# Mutating a minibinder against an Ustilaginaceae peroxiredoxin

A cysteine, the residue peroxiredoxins use to attack peroxides, was the landmark of the binding site on this target, a thioredoxin-dependent peroxiredoxin from Ustilaginaceae. All structures and binding outcomes described here were computed, not measured.

Target sequence: MSEAPRRSARNAGKPAAPAAAPKPAAKPAVAKRKADTDADGEKKPKAKASGVLKVGDPLPALTLKTDEGKDISTADLSDAVIFTYPKANTGGCTTQAKLFRDTHDEFVAAKYAVYGLSNDSPTSLANWKAKQNFRYTLISDPQRELIKHLTGAADKTRRSHFVVKAGKLAMSEVSVKPAESAPASLAFVQNN

Starting minibinder, 93 residues: QQHYQHFYKIVGLMSLETLKNLVDELEYEYEEEMLDWEIVAENVTFAVNEHVEGVTPEELQEFLEDLKEIYEEGPGKVVEVFRQLFEEKQQQQ

Here is the predicted structure of the unmutated complex.
Amino acid sequence: MSEAPRRSARNAGKPAAPAAAPKPAAKPAVAKRKADTDADGEKKPKAKASGVLKVGDPLPALTLKTDEGKDISTADLSDAVIFTYPKANTGGCTTQAKLFRDTHDEFVAAKYAVYGLSNDSPTSLANWKAKQNFRYTLISDPQRELIKHLTGAADKTRRSHFVVKAGKLAMSEVSVKPAESAPASLAFVQNN
Amino acid sequence: QQHYQHFYKIVGLMSLETLKNLVDELEYEYEEEMLDWEIVAENVTFAVNEHVEGVTPEELQEFLEDLKEIYEEGPGKVVEVFRQLFEEKQQQQ
Repeated sequence: MSEAPRRSARNAGKPAAPAAAPKPAAKPAVAKRKADTDADGEKKPKAKASGVLKVGDPLPALTLKTDEGKDISTADLSDAVIFTYPKANTGGCTTQAKLFRDTHDEFVAAKYAVYGLSNDSPTSLANWKAKQNFRYTLISDPQRELIKHLTGAADKTRRSHFVVKAGKLAMSEVSVKPAESAPASLAFVQNN
Repeated sequence: QQHYQHFYKIVGLMSLETLKNLVDELEYEYEEEMLDWEIVAENVTFAVNEHVEGVTPEELQEFLEDLKEIYEEGPGKVVEVFRQLFEEKQQQQ
């Protein structure tokens, strides 16, 4: 077998301790500031609210695409677990999603549908779902419209999970570890 | 006394896209203050198993042992090393 990888042109010296590990980390706390009244002035819907959802709040009514490219209304997610993840087809996101896959029957037995949610395109989600054999719907939110209401951020997708019960947010945990997400979600739906 | 030869060999086999996705994931976990060894190993193992051909289980173990020594200098060091390798690969003609 050959021994010389073609790329030895940069078997660089070892890491002499690179300098600090810089990080831009900004989470906008979205102040409100939007808009205004309609002509009727009465039903300014919560669609312009920029605050993060609290337990007890209904989900906003948005139309998003699924991994199959079909429309889904987020107002129809009445008894659901929604997990969010930074980017499809990465290690942590796949670990999280596989645990939801492997416990999917237990969520269904508790009468909850499972949904994954990220800003990936429908096509990327479809490919990931097929490769990993996920048995639940992945929702594409390219502008992070639902994600920002759930997690509080529009400029990144934090790894999180949420339980919706009877159309209202029942549990919210933001910034969770991949392997802990499905078990914590399952424990909640089985005990509440 | 190692020069992290197994680590650099395997990372050198990663495509630019694989390195970028790995850096982005590790940076996310680091910024969220959630980057521990289990998460580092999980993400790097996924990248190797999914995107680097011809790596035996023994080579993966040696690679992870080298990586663990880097991690012992702190999770931020892991992020910095991968970011530097990504930037070096990005600049090659």

Target Cys93 sat in a helix beginning at Gly91, just after the loop from Pro86 to Thr90. The site also included Lys131 and a basic loop bearing Lys156, Arg158 and Arg159. Below, residues numbered 86 or higher are the target's, and lower numbers are the binder's unless stated otherwise. The baseline means the best design at the time.

## 1. K77A and E80L

Relative to the starting design, K77A with E80L seemed to leave predicted complex formation unaffected. Neither helix 5 position had engaged the target consistently. In a shifted pose, Leu80 rested on target Pro22 and Ala77 grazed it, while binder Tyr4 and Tyr30 reached target Lys14 and Pro24. These contacts outside the main site brought no net gain, and the mutations were dropped.

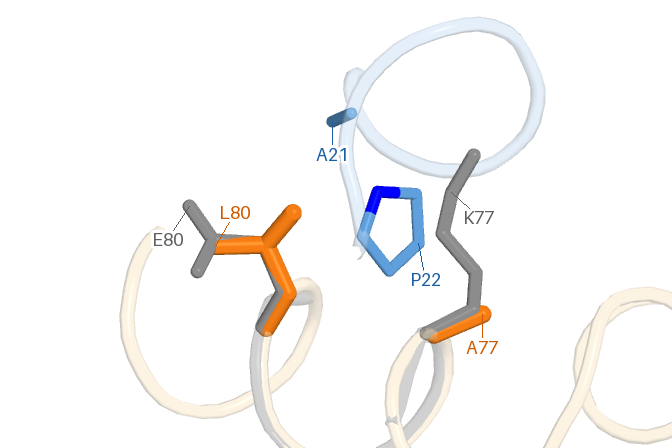
E80L and K77A near target Ala21 and Pro22, with the old binder overlaid on the new pose, old side chains gray, new ones orange and target residues blue. These views use one predicted model apiece and draw its polar contacts as dashes; the discussion ignores those that don't recur across predictions.

## 2. H51F

The H51F candidate's predicted affinity was higher than the baseline's. Both histidine and phenylalanine at this helix 3 position only brushed target Asn89. The pose moved, but the contacts did not explain the gain. H51F was carried forward.

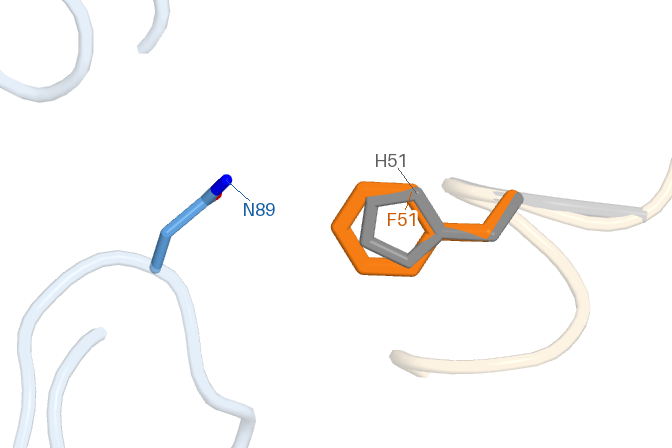
H51F beside target Asn89, with the old binder overlaid on the new pose.

## 3. E25N and I39F

E25N with I39F was evaluated for its effect on binding, and the prediction was unfavorable. On helix 2, Glu25's salt bridge to target Arg159 gave way to a hydrogen bond from Asn25 to Thr90. On helix 3, Phe39 kept isoleucine's contact with Pro178 and added Gly92 as the pose shifted. Either the small polar amide or the bulky ring could have been a poor fit. Neither was kept.

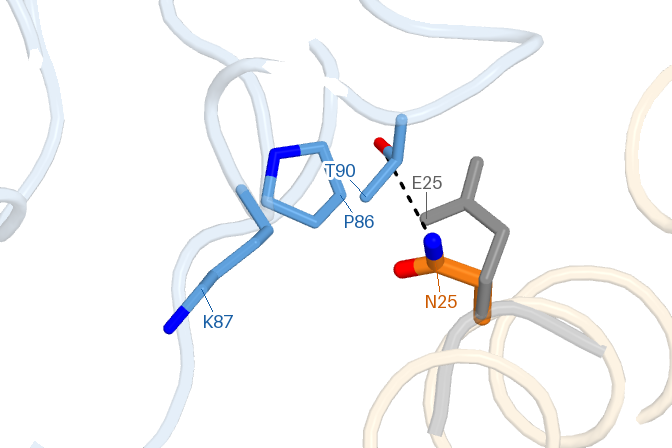
E25N near target Pro86, Lys87 and Thr90, with the old binder overlaid on the new pose.

## 4. E29D and Q84R

Carrying E29D and Q84R, the binder was predicted to bind better than the baseline. Shortening Glu29 on helix 2 reduced its salt bridge with target Arg159 to a glancing contact, while position 84 on helix 5 had no lasting contact before or after. In the new pose, binder Glu25 left Arg159 to lie against Thr90 and hydrogen-bond to the Gly91 backbone, and Asn43 stopped packing against Gly91. This reseating may have helped, though neither mutation could be credited alone. Both joined the baseline.

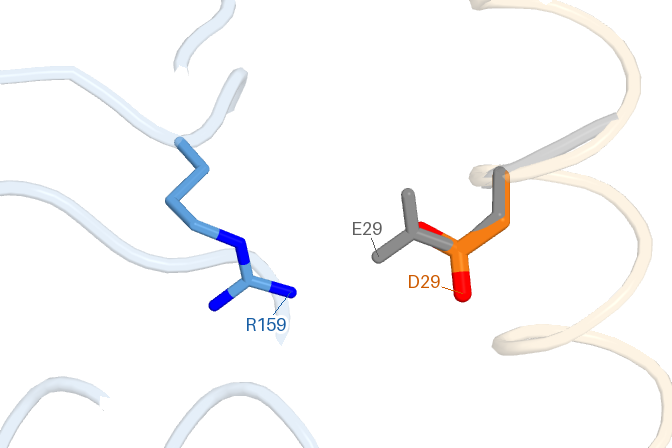
E29D beside target Arg159, with the old binder overlaid on the new pose.

## 5. E25I and I39S

Relative to the baseline, E25I with I39S was predicted to favor complex formation. Ile25 gave up glutamate's hydrogen bonds to the target's Gly91 and Gly92 backbone but covered Pro86 as well as Thr90. Ser39 lost isoleucine's contact with Pro178.

As the pose adjusted, binder Asp24 formed a salt bridge with Lys87, Asn43 hydrogen-bonded to the Gly91 backbone, and Glu42 moved its packing from Thr95 to Gly91. Isoleucine plausibly suited the nonpolar proline ring, although the smaller residue at 39 may also have helped the helices settle. Both mutations were carried forward.

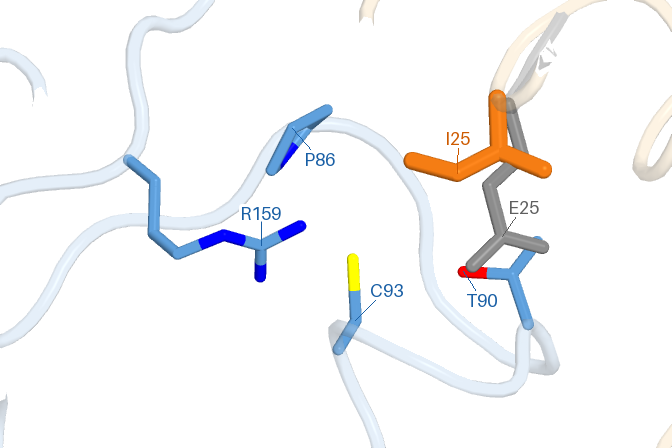
E25I among target Pro86, Thr90, Cys93 and Arg159, with the old binder overlaid on the new pose.

## 6. E32P and N43F

With E32P and N43F, the candidate's computed affinity was far lower than the baseline's. It could not be placed reliably on the target. Previously, Glu32 on helix 2 had paired with Lys156 and Arg158, and Asn43 on helix 3 had hydrogen-bonded to the Gly91 and Gly92 backbone. Proline removed the charge and may have distorted the helix, while phenylalanine replaced a small hydrogen-bonding group with a large ring. Both were discarded.

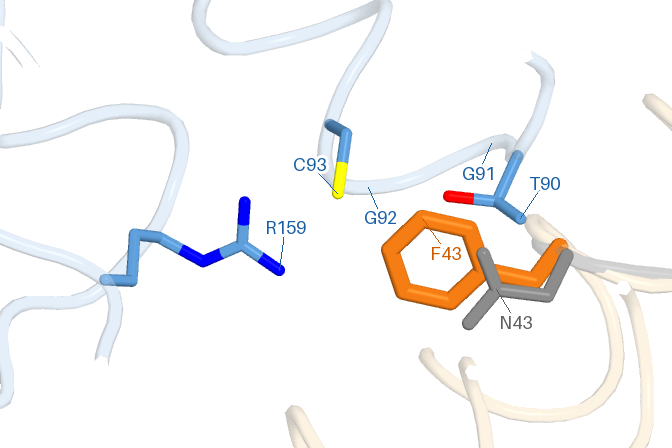
N43F near target Thr90, Gly91, Gly92, Cys93 and Arg159, with the candidate overlaid on the earlier pose.

## 7. D24E

The predicted effect of D24E on binding was neutral. Glutamate preserved this helix 2 position's salt bridge to target Lys87 and added packing against it, suggesting that either length of acid served. The baseline kept Asp24.

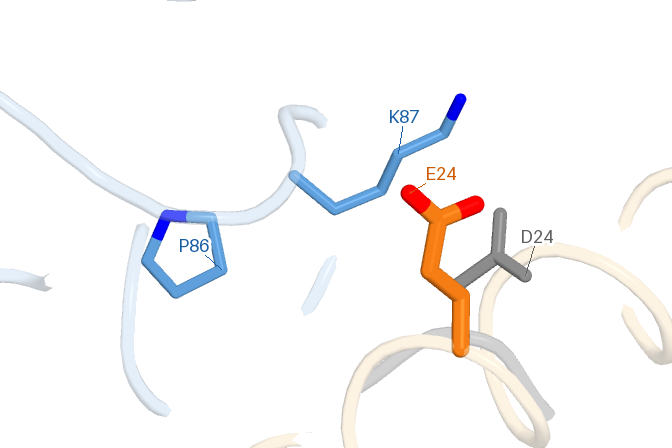
D24E beside target Pro86 and Lys87.

## 8. E42D and F46N

Carrying E42D and F46N, the binder was severely impaired in modelled binding. No dependable pose emerged. On the baseline's helix 3, Phe46 had spread across target Asn89, Thr90, Gly91 and Thr94, while Glu42 lay against Gly91 and hydrogen-bonded to Thr95. Asparagine probably could not replace the ring's broad surface, and aspartate may have fallen short of Thr95. Their effects were not separated, and neither was kept.

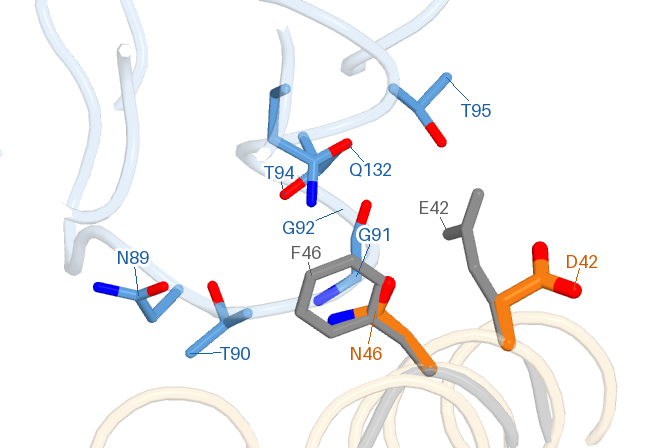
F46N and E42D near target Asn89 to Gly92, Thr94 and Thr95, with the candidate overlaid on the earlier pose.

## 9. I25H and Y28V

Relative to the baseline, I25H with Y28V seemed to leave predicted complex formation about the same. His25 retained isoleucine's packing on target Pro86 and Thr90, reached Gly92, and hydrogen-bonded to Thr90 and Arg159. A turn along helix 2, Val28 kept Pro86 but lost tyrosine's contact with Arg158 and its hydrogen bond to the Arg159 backbone. In the altered pose, binder Glu32 leaned on Arg158 and Glu50 lost its backbone hydrogen bond to Lys131. Gains and losses may have cancelled, and the baseline stood.

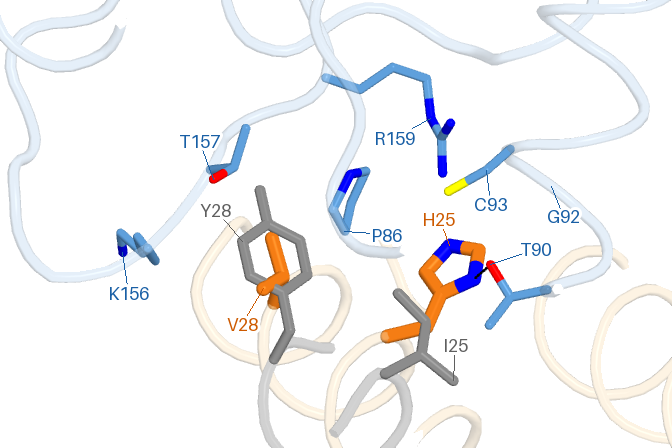
I25H and Y28V with target Pro86, Thr90, Gly92, Cys93, Lys156, Thr157 and Arg159.

## 10. I25E and N43D

Predicted affinity was lower for the I25E and N43D candidate than for the baseline. Glu25 recovered its hydrogen bonds to the target's Gly91 and Gly92 backbone but left Pro86. Asp43 held only Gly92, whereas asparagine had also engaged Gly91. The binder shifted, losing the Asp24 bridge to Lys87, Glu42's packing on Gly91 and Glu50's backbone bond to Lys131. The new acids may have competed for the same backbone groups. Both were dropped.

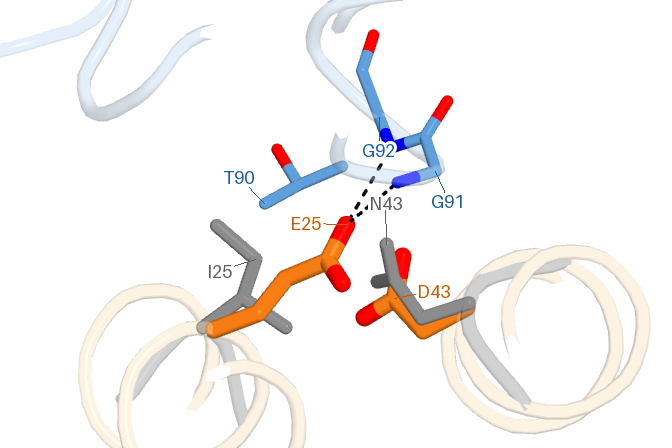
I25E and N43D near target Thr90, Gly91 and Gly92, with the old binder overlaid on the new pose.

## 11. N21E and E31W

N21E with E31W was assessed for binding, and the prediction was strongly unfavorable. On helix 2, Glu21 lay against target Lys87 as asparagine had, while Trp31 exchanged glutamate's salt bridge to Lys156 for packing on target Lys23. The pose changed: Glu42 gained packing on Thr95, but the Asp24 bridge to Lys87, Glu50's backbone bond to Lys131 and Phe51's packing on Asn89 disappeared. Either mutation could have contributed, and neither was retained.

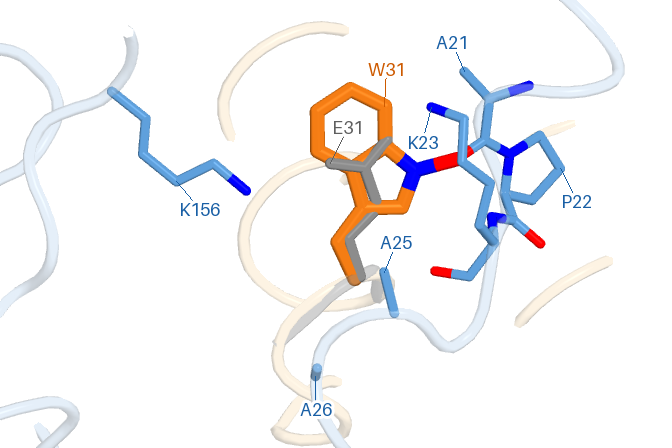
E31W near target Lys23, its neighbors and Lys156, with the old binder overlaid on the new pose.

## 12. I25E and M34E

Carrying I25E and M34E, the binder was expected to bind far less well than the baseline. Glu25 lost isoleucine's contact with target Pro86 but gained a hydrogen bond to Thr90 and a salt bridge to Arg159. Binder Asn21 also hydrogen-bonded to Lys87 in the shifted pose. Loop residue 34 only skimmed Ser175 and Val176, before and after. Uncovering Pro86 may have mattered, but the contacts did not explain so large a loss. The baseline was unchanged.

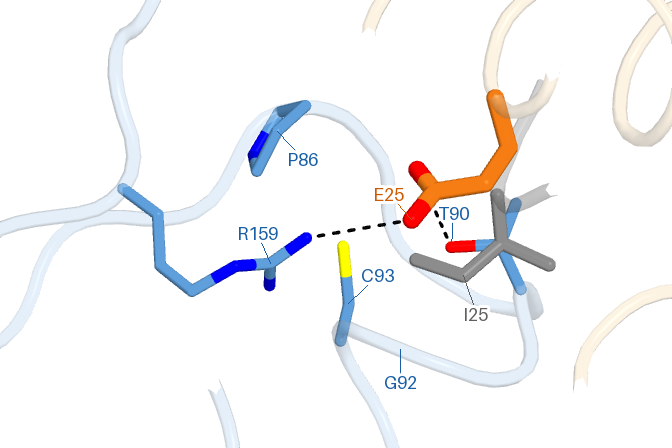
I25E among target Pro86, Thr90, Gly92, Cys93 and Arg159.

## 13. N21E

Relative to the baseline, N21E alone was predicted to strongly disfavor complex formation. Where Asn21 had rested against target Lys87, Glu21 formed a salt bridge, and Asp24 lost its own bridge to that lysine. The binder moved, gaining an Asp36 bridge to Lys177 and Glu42 packing on Gly92, but losing Glu50's backbone bond to Lys131 and Phe51's packing on Asn89. Competition for Lys87 may have drawn it into a poorer pose. N21E was rejected, and it could have accounted for candidate 11's result by itself.

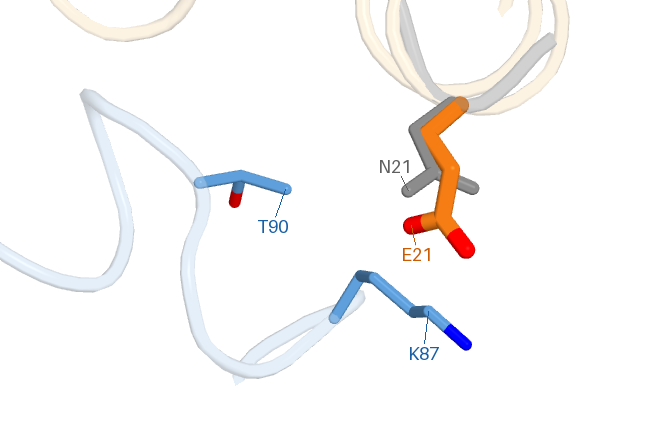
N21E near target Lys87 and Thr90, with the old binder overlaid on the new pose.

## 14. E32R

The E32R candidate's modelled affinity was far below the baseline's. Glu32's salt bridges to target Lys156 and Arg158 vanished, the pose shifted, and Arg32 merely grazed Ser175. Reversing the charge probably turned attraction to the basic loop into repulsion. Glu32 stayed.

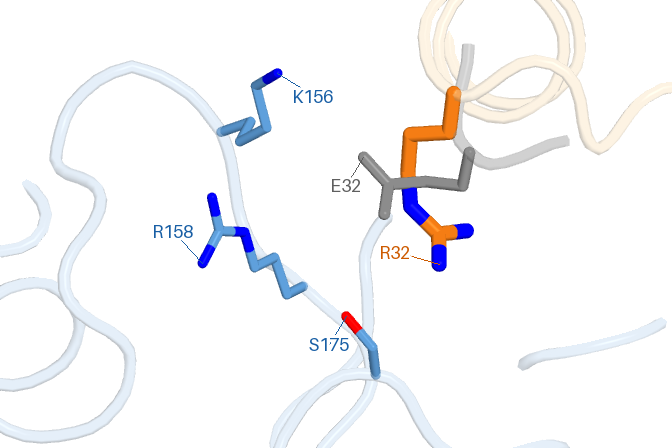
E32R with target Lys156, Arg158 and Ser175.

## 15. Y28E and E50S

For Y28E with E50S, the computed effect on binding was strongly unfavorable. Glu28 still met target Pro86 but lost tyrosine's hold on Arg158 and the Arg159 backbone. On helix 3, Ser50 scarcely reached Lys131, which Glu50 had held through a salt bridge and a backbone hydrogen bond. The Asp24 bridge to Lys87 also broke. Since Val28 had been tolerated alongside His25, the cause may have been a charge against Pro86 or the release of Lys131, rather than simply the missing ring. Both mutations were dropped.

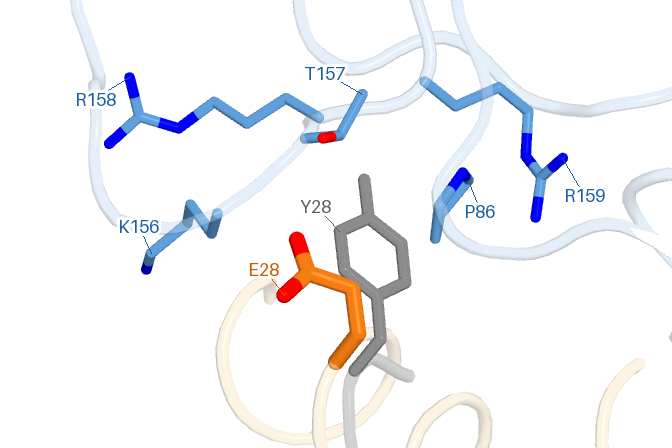
Y28E with target Pro86 and Lys156 to Arg159.

## 16. E31L

Carrying E31L, the binder was impaired in predicted binding relative to the baseline. Glu31 had formed a salt bridge with target Lys156, whereas leucine found no lasting partner. The charge pair therefore appeared useful even with Glu32 engaging the same lysine, and Glu31 was retained.

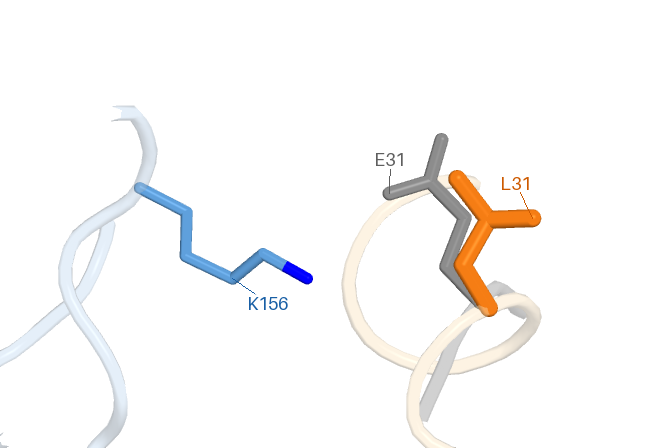
E31L beside target Lys156.

## 17. D36Y

Relative to the baseline, D36Y was predicted to disfavor complex formation. In the loop between helices 2 and 3, neither aspartate nor tyrosine contacted the target consistently. The pose moved, but the contacts offered no explanation for the loss. Asp36 stayed.

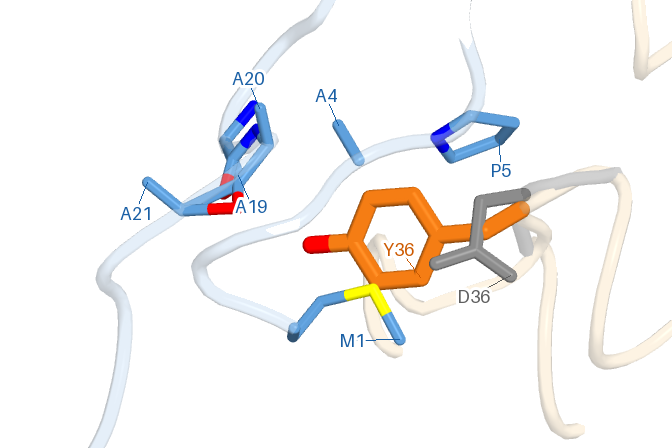
D36Y with target Met1, Ala4, Pro5 and Ala19 to Ala21, with the old binder overlaid on the new pose.

## The resulting design

Candidate 5 was the best overall, carrying E25I, E29D, I39S, H51F and Q84R. It was predicted to bind far better than the starting design, and its interface was modelled with confidence.

Final sequence: QQHYQHFYKIVGLMSLETLKNLVDILEYDYEEEMLDWESVAENVTFAVNEFVEGVTPEELQEFLEDLKEIYEEGPGKVVEVFRRLFEEKQQQQ

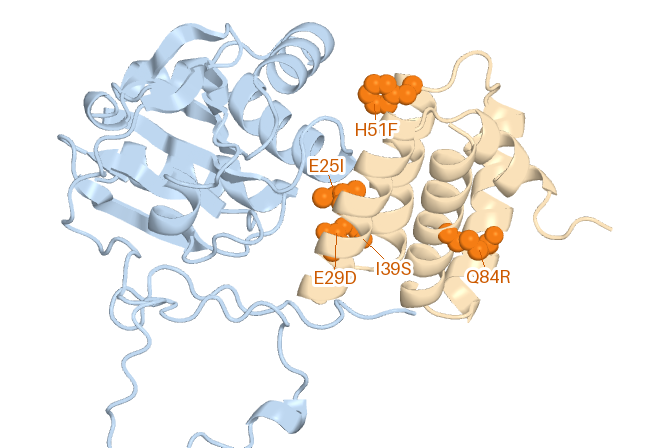
The whole final complex, with the target pale blue, the binder pale orange and side chains that differ from the start as orange spheres.

## What this target wanted from a binder

The predictions favored an uncharged center flanked by well-placed acids. On helix 2, Ile25 covered target Pro86 and Thr90, and Tyr28 spanned Pro86 and the basic loop, although His25 with Val28 did about as well. On helix 3, the small amide of Asn43 met the Gly91 and Gly92 backbone, aromatic Phe46 covered the adjoining surface, and Glu42 and Glu50 reached Thr95 and Lys131. These positions were mutated only in pairs, so their individual roles remained inferences.

Single mutations gave firmer support to phenylalanine at 51, beside Asn89, and to glutamates at 31 and 32, facing the basic loop. Near Lys87, the predictions accepted either acid at 24 and preferred neutral asparagine at 21.

They disfavored glutamate at 21, leucine at 31, arginine at 32 and tyrosine at 36, as well as every pair that replaced Asn43 or Phe46 or restored Glu25. A new salt bridge did not ensure better predicted binding when established contacts were lost along the way.